# Swapping residues in a nanobody against a cyclase family protein

The target was a cyclase family protein, and the site was a patch of helices and loops mixing aromatic, polar and positively charged side chains. The binder was a 124-residue nanobody, numbered sequentially rather than by an antibody scheme. All structures and binding effects here were computed, and none was measured.

Target sequence: MKYDLTIQVDMCLMEQWLSTQENRHLATGHVGTHLDTYEKSVIPLDYITCPGILWDISNIAENREIALSDIEDLNIPENAFLLIRTGRSEREKYGTVDYFREHPQLSNELIQWLSNKPLRFLGIDCSGIRRGKEHEPADRLLEKHGIFVIENLSGLNQLLDADVFQVYTLWFDDPVATGLRCKVVADIGEK

Starting nanobody: DVQLVESGGGLVQPGGSLRLSCAASGFVDSLLTMGWFRQAPGKEREFIGAIAVDSGTTYYAVSEKGRFTISRDNSKNTLYLQMNSLRPEDTAVYYCAADEENLLFFLPEFFEYWGQGTLVTVSS

Co-folded model of the target and the binder:
Amino acid sequence: MKYDLTIQVDMCLMEQWLSTQENRHLATGHVGTHLDTYEKSVIPLDYITCPGILWDISNIAENREIALSDIEDLNIPENAFLLIRTGRSEREKYGTVDYFREHPQLSNELIQWLSNKPLRFLGIDCSGIRRGKEHEPADRLLEKHGIFVIENLSGLNQLLDADVFQVYTLWFDDPVATGLRCKVVADIGEK
Amino acid sequence: DVQLVESGGGLVQPGGSLRLSCAASGFVDSLLTMGWFRQAPGKEREFIGAIAVDSGTTYYAVSEKGRFTISRDNSKNTLYLQMNSLRPEDTAVYYCAADEENLLFFLPEFFEYWGQGTLVTVSS
């Protein structure tokens, strides 16, 4: 069974936003579900298929910053796509103030720890792993370790009972972009 | 924690020019987006344009391209709106707005901080 984890975007908001952009090509890369590529790295083709693991932090994400101690028992497989469920995209519609404002965050200690893990992607169902001026530096740290952040995933609650599953991620390369829209699909197999 | 004060409004003849200023004070180092809105009598607040503080990238409403220019003096934390070829339809209260995120969508509800507004009247 396959689940589309790509967030739906309101076309009226997309058109309004694009109408204000001098470079619509580059702007589109940061709408909805996308890879952040602030270092402009080329993503290896082997990353298209990854073993996926879900980390559900929806019980704490809206109340406090996520600490390293919250992940201690999670066994991250080699070359993994780590899917982080905060629950934000399940409760708030993408494109609204309540979706973006005060979104959940991972602690800097946790981000540093993750940067040394054998990850390919770090995906989250809100608009980033850090807010404001800390957003870009956090993504750059992971990218320098070959780990690409994927923002604005949806439907992660559909994976709660899945064990090991496969994640498919597809994008179009763009050497000048700092964000690449992507399609993300989880395949939990016959179960 | 962030205060915005607009100035430079007034009466101007059609075809004239005006430059508005918005001085930001308080915890201004956190700001990532600043912008201009206007509200004519009996109308909704209308987006004019915005600037990304870190990059200096400017964004304009389609209807305002070519007549209005947004700029920012980083050393003074001051946002400017240069308005040229003014028309009676430009008569409105002009508002400065700001936010601590790099905003994707420039709707009034996304901006956390607002100034009091400055009145611009374009009349012959």

Initially, the nanobody's CDR3 loop supplied most of the interface, meeting target Q16, W17, T20, V97, F100, R101 and G132. CDR1 reached target G132 and K133, and framework F47 touched target T20. Each round was built on, and compared with, the best design so far, called the baseline.

## Round 1: L107D+E109H

In CDR3, L107 rested against target Q16 and E109 against target V97. The swaps were predicted to impair binding, and no reliable pose emerged. Both altered the loop's charge, and their effects could not be separated.

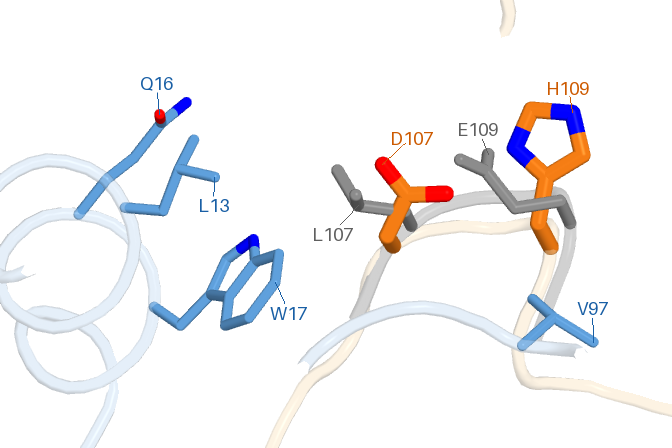
L107D+E109H near target Q16, W17 and V97, with old side chains gray, new ones orange and target residues blue. Only one of the repeated predictions is pictured each time, with dashes for its possible hydrogen bonds; the discussion ignores those that don't recur across predictions.

## Round 2: D29P+L104F

CDR1's D29 made a backbone hydrogen bond to target K133, while CDR3's L104 grazed target H30. The modelled interaction got much weaker, leaving the placement uncertain. Proline may have distorted CDR1, or phenylalanine may have crowded the interface.

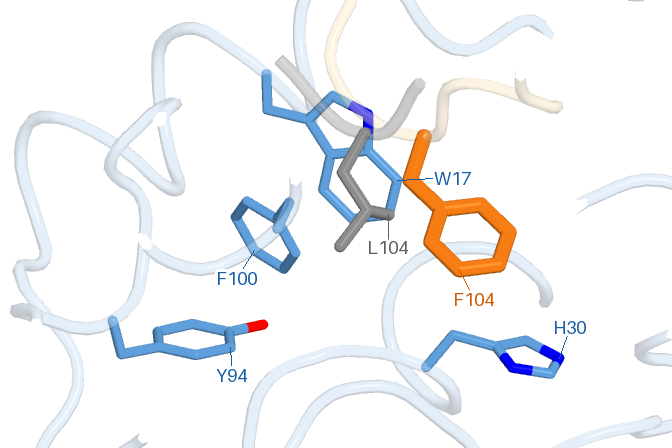
L104F among target W17, H30, Y94 and F100.

## Round 3: N102D+F110L

Within CDR3, N102 had no lasting target contact, whereas F110 lay against target V97 and F100 and made a backbone hydrogen bond to R101. This pair weakened the modelled interaction and gave no dependable pose. Losing the aromatic ring was a plausible cause, though the added charge could have contributed.

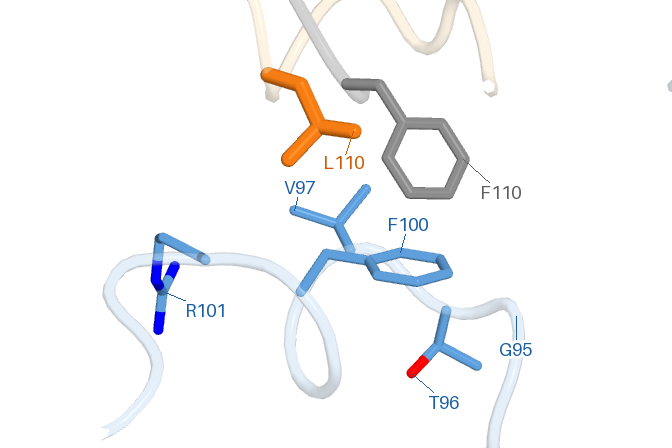
F110L beside target V97, F100 and R101.

## Round 4: L104I+L107D

L104 lightly touched target H30, and L107 leaned on target Q16. Binding was predicted to be severely impaired, with no trustworthy structure. Aspartate at 107 had now featured in two setbacks, but isoleucine's branching near the backbone might also have fitted poorly.

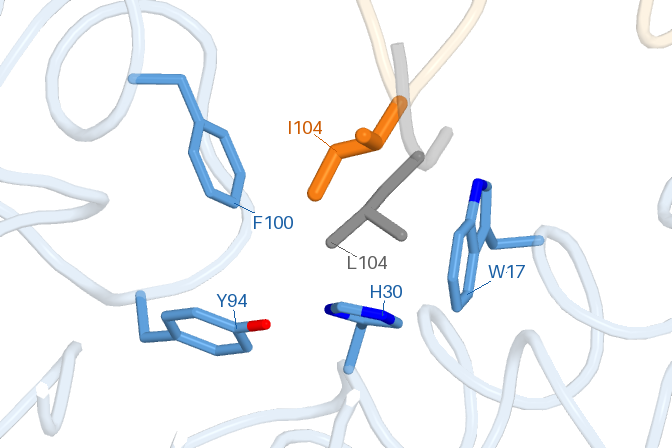
L104I with target W17, H30, Y94 and F100.

## Round 5: F105E

CDR3's F105 sat against target W17. With this swap alone, the modelled interaction got far weaker. No clear pose remained, but a carboxylate probably could not replace a nonpolar ring in such hydrophobic surroundings.

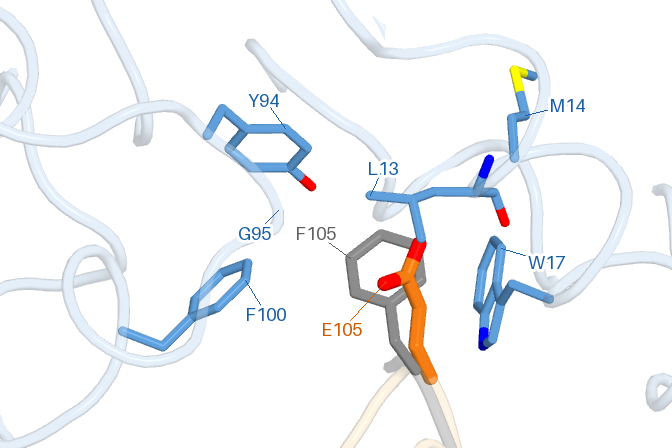
F105E overlaid on the earlier pose, among target L13, M14, W17, Y94 and F100.

## Round 6: L107Q

L107 still lay against target Q16. Glutamine was predicted to improve binding, and this design became the baseline. Q107 packed against target W17 instead. Its long, neutral, polar side chain may have suited a partly exposed position, touching the ring while staying hydrated.

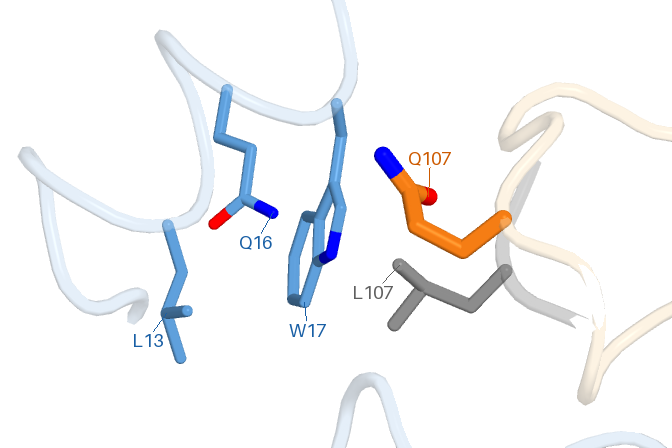
L107Q beside target L13, Q16 and W17.

## Round 7: Q107T

This swap shortened the side chain resting on target W17. The modelled interaction got weaker, so glutamine stayed. T107 kept the packing and even hydrogen-bonded to W17, but binder F110 lost its backbone hydrogen bond to target R101. The local gain may have come with an unfavorable shift farther along the loop.

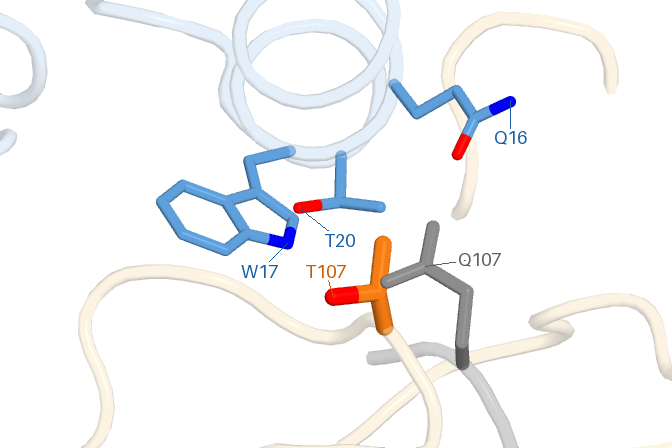
Q107T near target Q16, W17 and T20.

## Round 8: F110L

F110, which contacted target V97, F100 and R101, was now changed alone. Leucine was predicted to impair binding sharply, and the nanobody could not be placed reliably. Hydrophobicity alone seemed insufficient, suggesting that this surface suited a broad, flat ring.

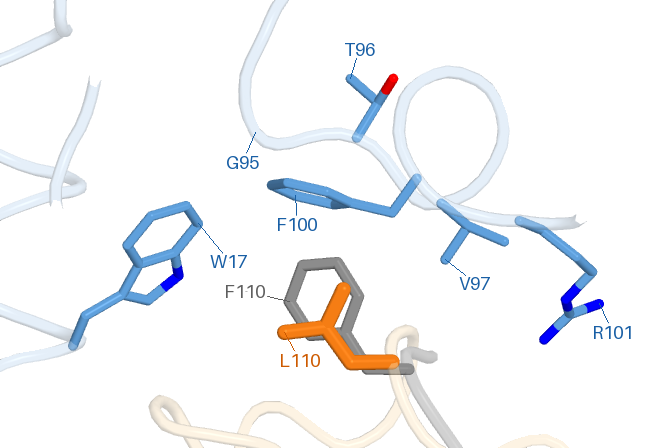
F110L with target W17, V97, F100 and R101.

## Round 9: E101N+F110V

CDR3's E101 hydrogen-bonded to the backbone of target G132, while F110 covered target V97 and F100. A much weaker modelled interaction followed, without a settled pose. Valine probably filled too little space, and asparagine may have fallen short of the target backbone.

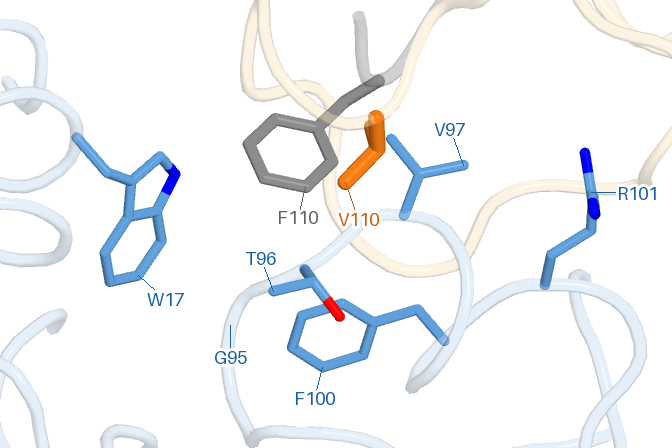
F110V facing target W17, V97, F100 and R101.

## Round 10: E109M+E112D

These CDR3 glutamates packed against the target, E109 on V97 and E112 on R101. Replacing them was predicted to impair binding.

M109 spread across target W17, G95, T96, V97 and F100, D112 formed a salt bridge with target R101, and further contacts appeared elsewhere. However, binder D99 lost its salt bridge to that arginine, and F110 lost both its packing on target V97 and its backbone bond to R101. The new side chains may have displaced more useful partners.

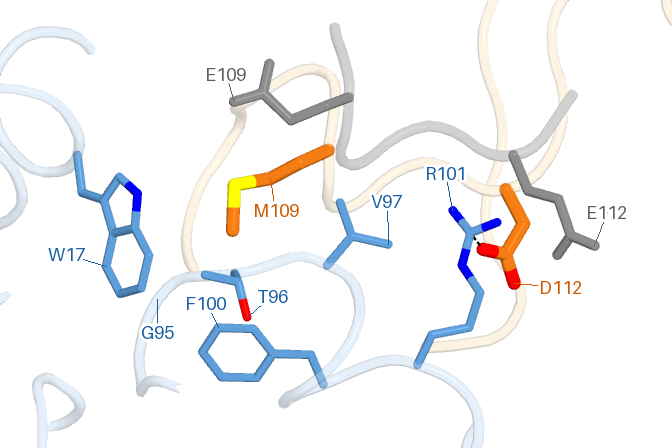
E109M+E112D near target W17, V97, F100 and R101.

## Round 11: D99N+Q107T

CDR3's D99 formed a salt bridge with target R101, and Q107 touched target W17. The modelled interaction weakened greatly, and no credible pose was found. Threonine had already been unfavorable alone, and neutralizing the aspartate likely added to the cost.

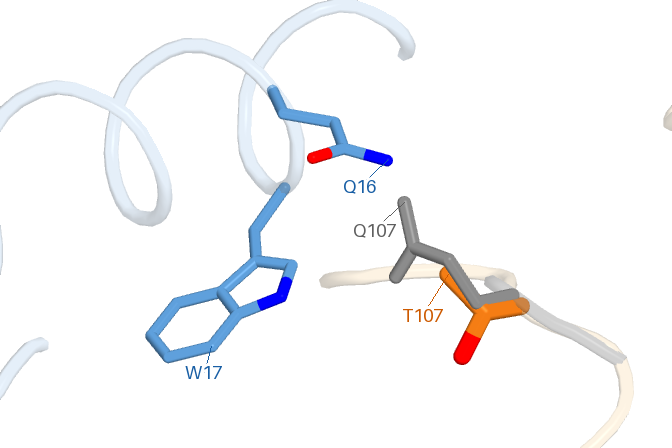
Q107T overlaid on the earlier pose, beside target Q16 and W17.

## Round 12: T58K+Y59M

In CDR2, T58 had no persistent target contact, and Y59 lay against target Q21. The modelled interaction got stronger, and both swaps joined L107Q in the baseline.

M59 packed against target T20 and Q21, while K58 only brushed target T20 and E22. Binder Y60 gained a backbone-to-backbone hydrogen bond with target T20, V62 met target S19, and L104 made a backbone hydrogen bond to target W17. Meanwhile, binder F47 left target T20, and D99 and E112 lost their contacts with target R101. Flexible methionine may have let the nanobody settle differently against the helix, although neither swap was tested alone.

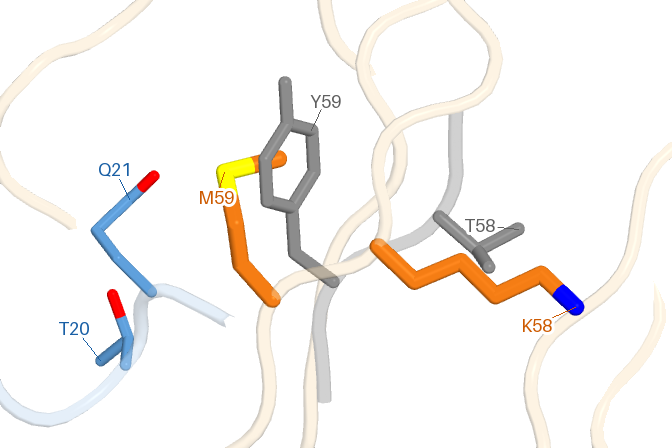
T58K+Y59M alongside target T20 and Q21.

## Round 13: S30T+F110E

CDR1's S30 skimmed target K133, and F110 now rested on target T96 and V97. The pair was predicted to impair binding heavily, leaving no dependable pose. Putting a charge in place of the ring seemed the likelier cause, given that even leucine had been costly there.

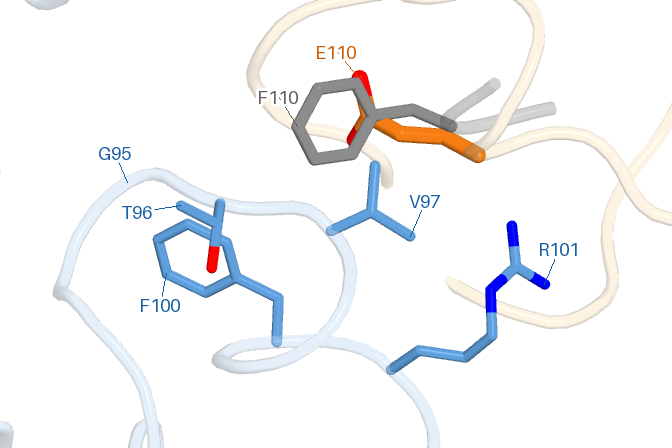
F110E near target T96, V97, F100 and R101.

## Round 14: L32T+L104H

CDR1's L32 lay on target G132 and K133. L104 packed against target W17 and F100, with a backbone hydrogen bond to the tryptophan. The result was a weaker modelled interaction.

T32 kept the same partners, while H104 retained target W17 but lost F100. Binder D99 regained its salt bridge to target R101, and N102 hydrogen-bonded to the backbone of target G132. Reduced nonpolar packing may have outweighed those polar gains.

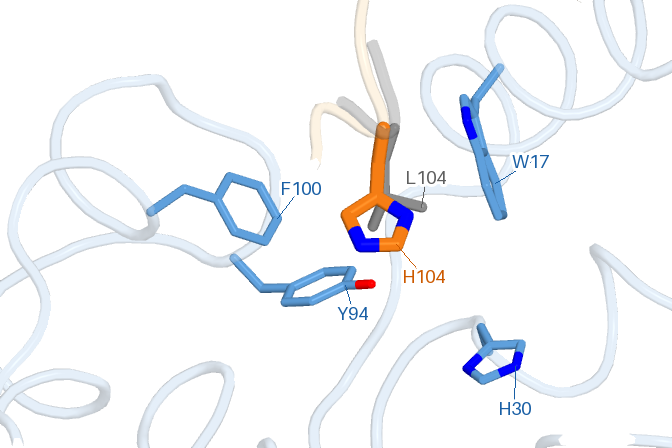
L104H among target W17, H30, Y94 and F100.

## Round 15: A52Y+F106L

CDR2's A52 made no consistent target contact, and CDR3's F106 touched target W17 and T20. Together, the swaps were predicted to improve binding and were carried forward.

Y52 hydrogen-bonded to target W17, L106 kept packing against that ring, and F110 gained contact with target G95. Binder Y60 and V62 lost their round 12 contacts, and E101 stopped packing against target R131. Tyrosine's reach probably helped, and the smaller leucine may have made room, but the credit belonged to the pair.

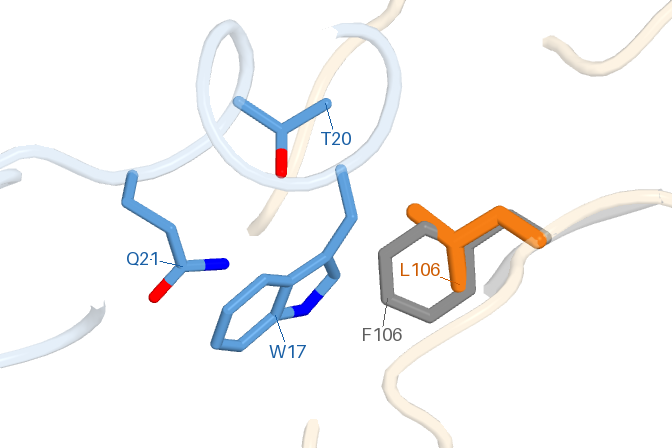
F106L beside target W17, T20 and Q21.

## Round 16: L104V+F110N

By now, L104 contacted target M14 and W17, and F110 spanned target G95, T96, V97 and F100. The modelled interaction became far weaker, with no well-defined pose. Both swaps removed nonpolar surface, which likely undermined CDR3's packing.

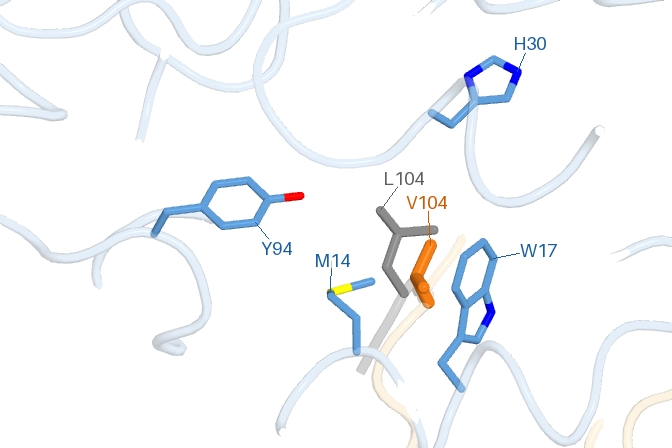
L104V overlaid on the earlier pose, near target M14, W17, H30 and Y94.

## Round 17: Y52V+Q107L

Y52 held its hydrogen bond to target W17, while Q107 now only grazed target Q16. These swaps were predicted to impair binding. Neither new residue maintained a target contact, and binder F110 lost its packing on target G95. Valine's short, nonpolar side chain could explain the decline, though reversing the earlier glutamine swap may also have mattered.

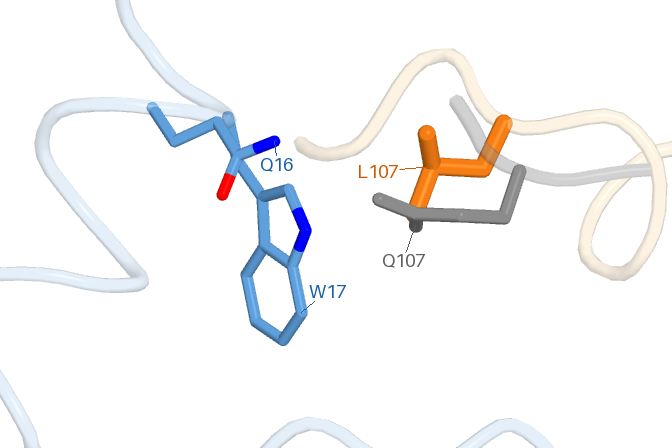
Q107L next to target Q16 and W17.

## Round 18: E101W+F110T

E101 hydrogen-bonded to the backbone of target G132, and F110 covered target G95, T96, V97 and F100. The modelled interaction got much weaker, and the pose was unresolved. Tryptophan lacked glutamate's hydrogen-bond acceptors and threonine lacked the ring, so both contact regions may have suffered.

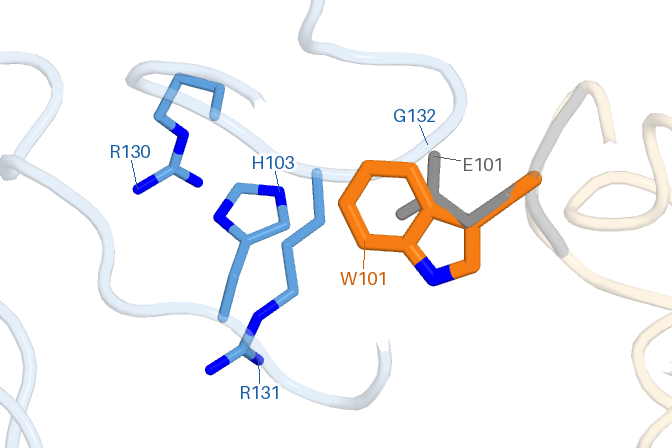
E101W overlaid on the earlier pose, near target H103, R130, R131 and G132.

## The resulting design

The best design came from round 15 and carried A52Y+T58K+Y59M+F106L+L107Q. Its modelled interaction was far stronger than the starting nanobody's, and its interface was predicted with confidence.

Final nanobody: DVQLVESGGGLVQPGGSLRLSCAASGFVDSLLTMGWFRQAPGKEREFIGAIYVDSGTKMYAVSEKGRFTISRDNSKNTLYLQMNSLRPEDTAVYYCAADEENLLFLQPEFFEYWGQGTLVTVSS

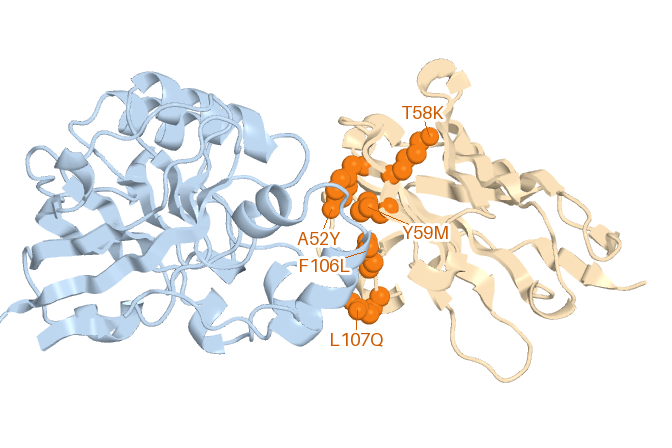
The whole final complex, with the target pale blue, the binder pale orange and side chains that differ from the start as orange spheres.

## What this target wanted from a binder

The predictions favored a hydrophobic CDR3 core. Binder F105 ended up against target L13, M14, Y94, G95 and F100, and F110 against target G95, T96, V97 and F100. Phenylalanine was preferred over every alternative tried at these positions, and single swaps at each were very costly.

Target W17 drew both packing and hydrogen bonds, from binder leucines at 104 and 106, tyrosine at 52 and the backbone of L103. Nearby, the predictions favored neutral glutamine at binder position 107 and flexible methionine at 59, introduced with lysine at 58. Binder D29, L32 and E101 held the target's G132 and K133 loop, though their individual importance was never isolated.

The predictions argued against putting charge into the aromatic core, shrinking F110, or trading nonpolar packing for extra polar contacts. A new hydrogen bond or salt bridge could accompany weaker predicted binding, so each swap had to be judged across the whole interface.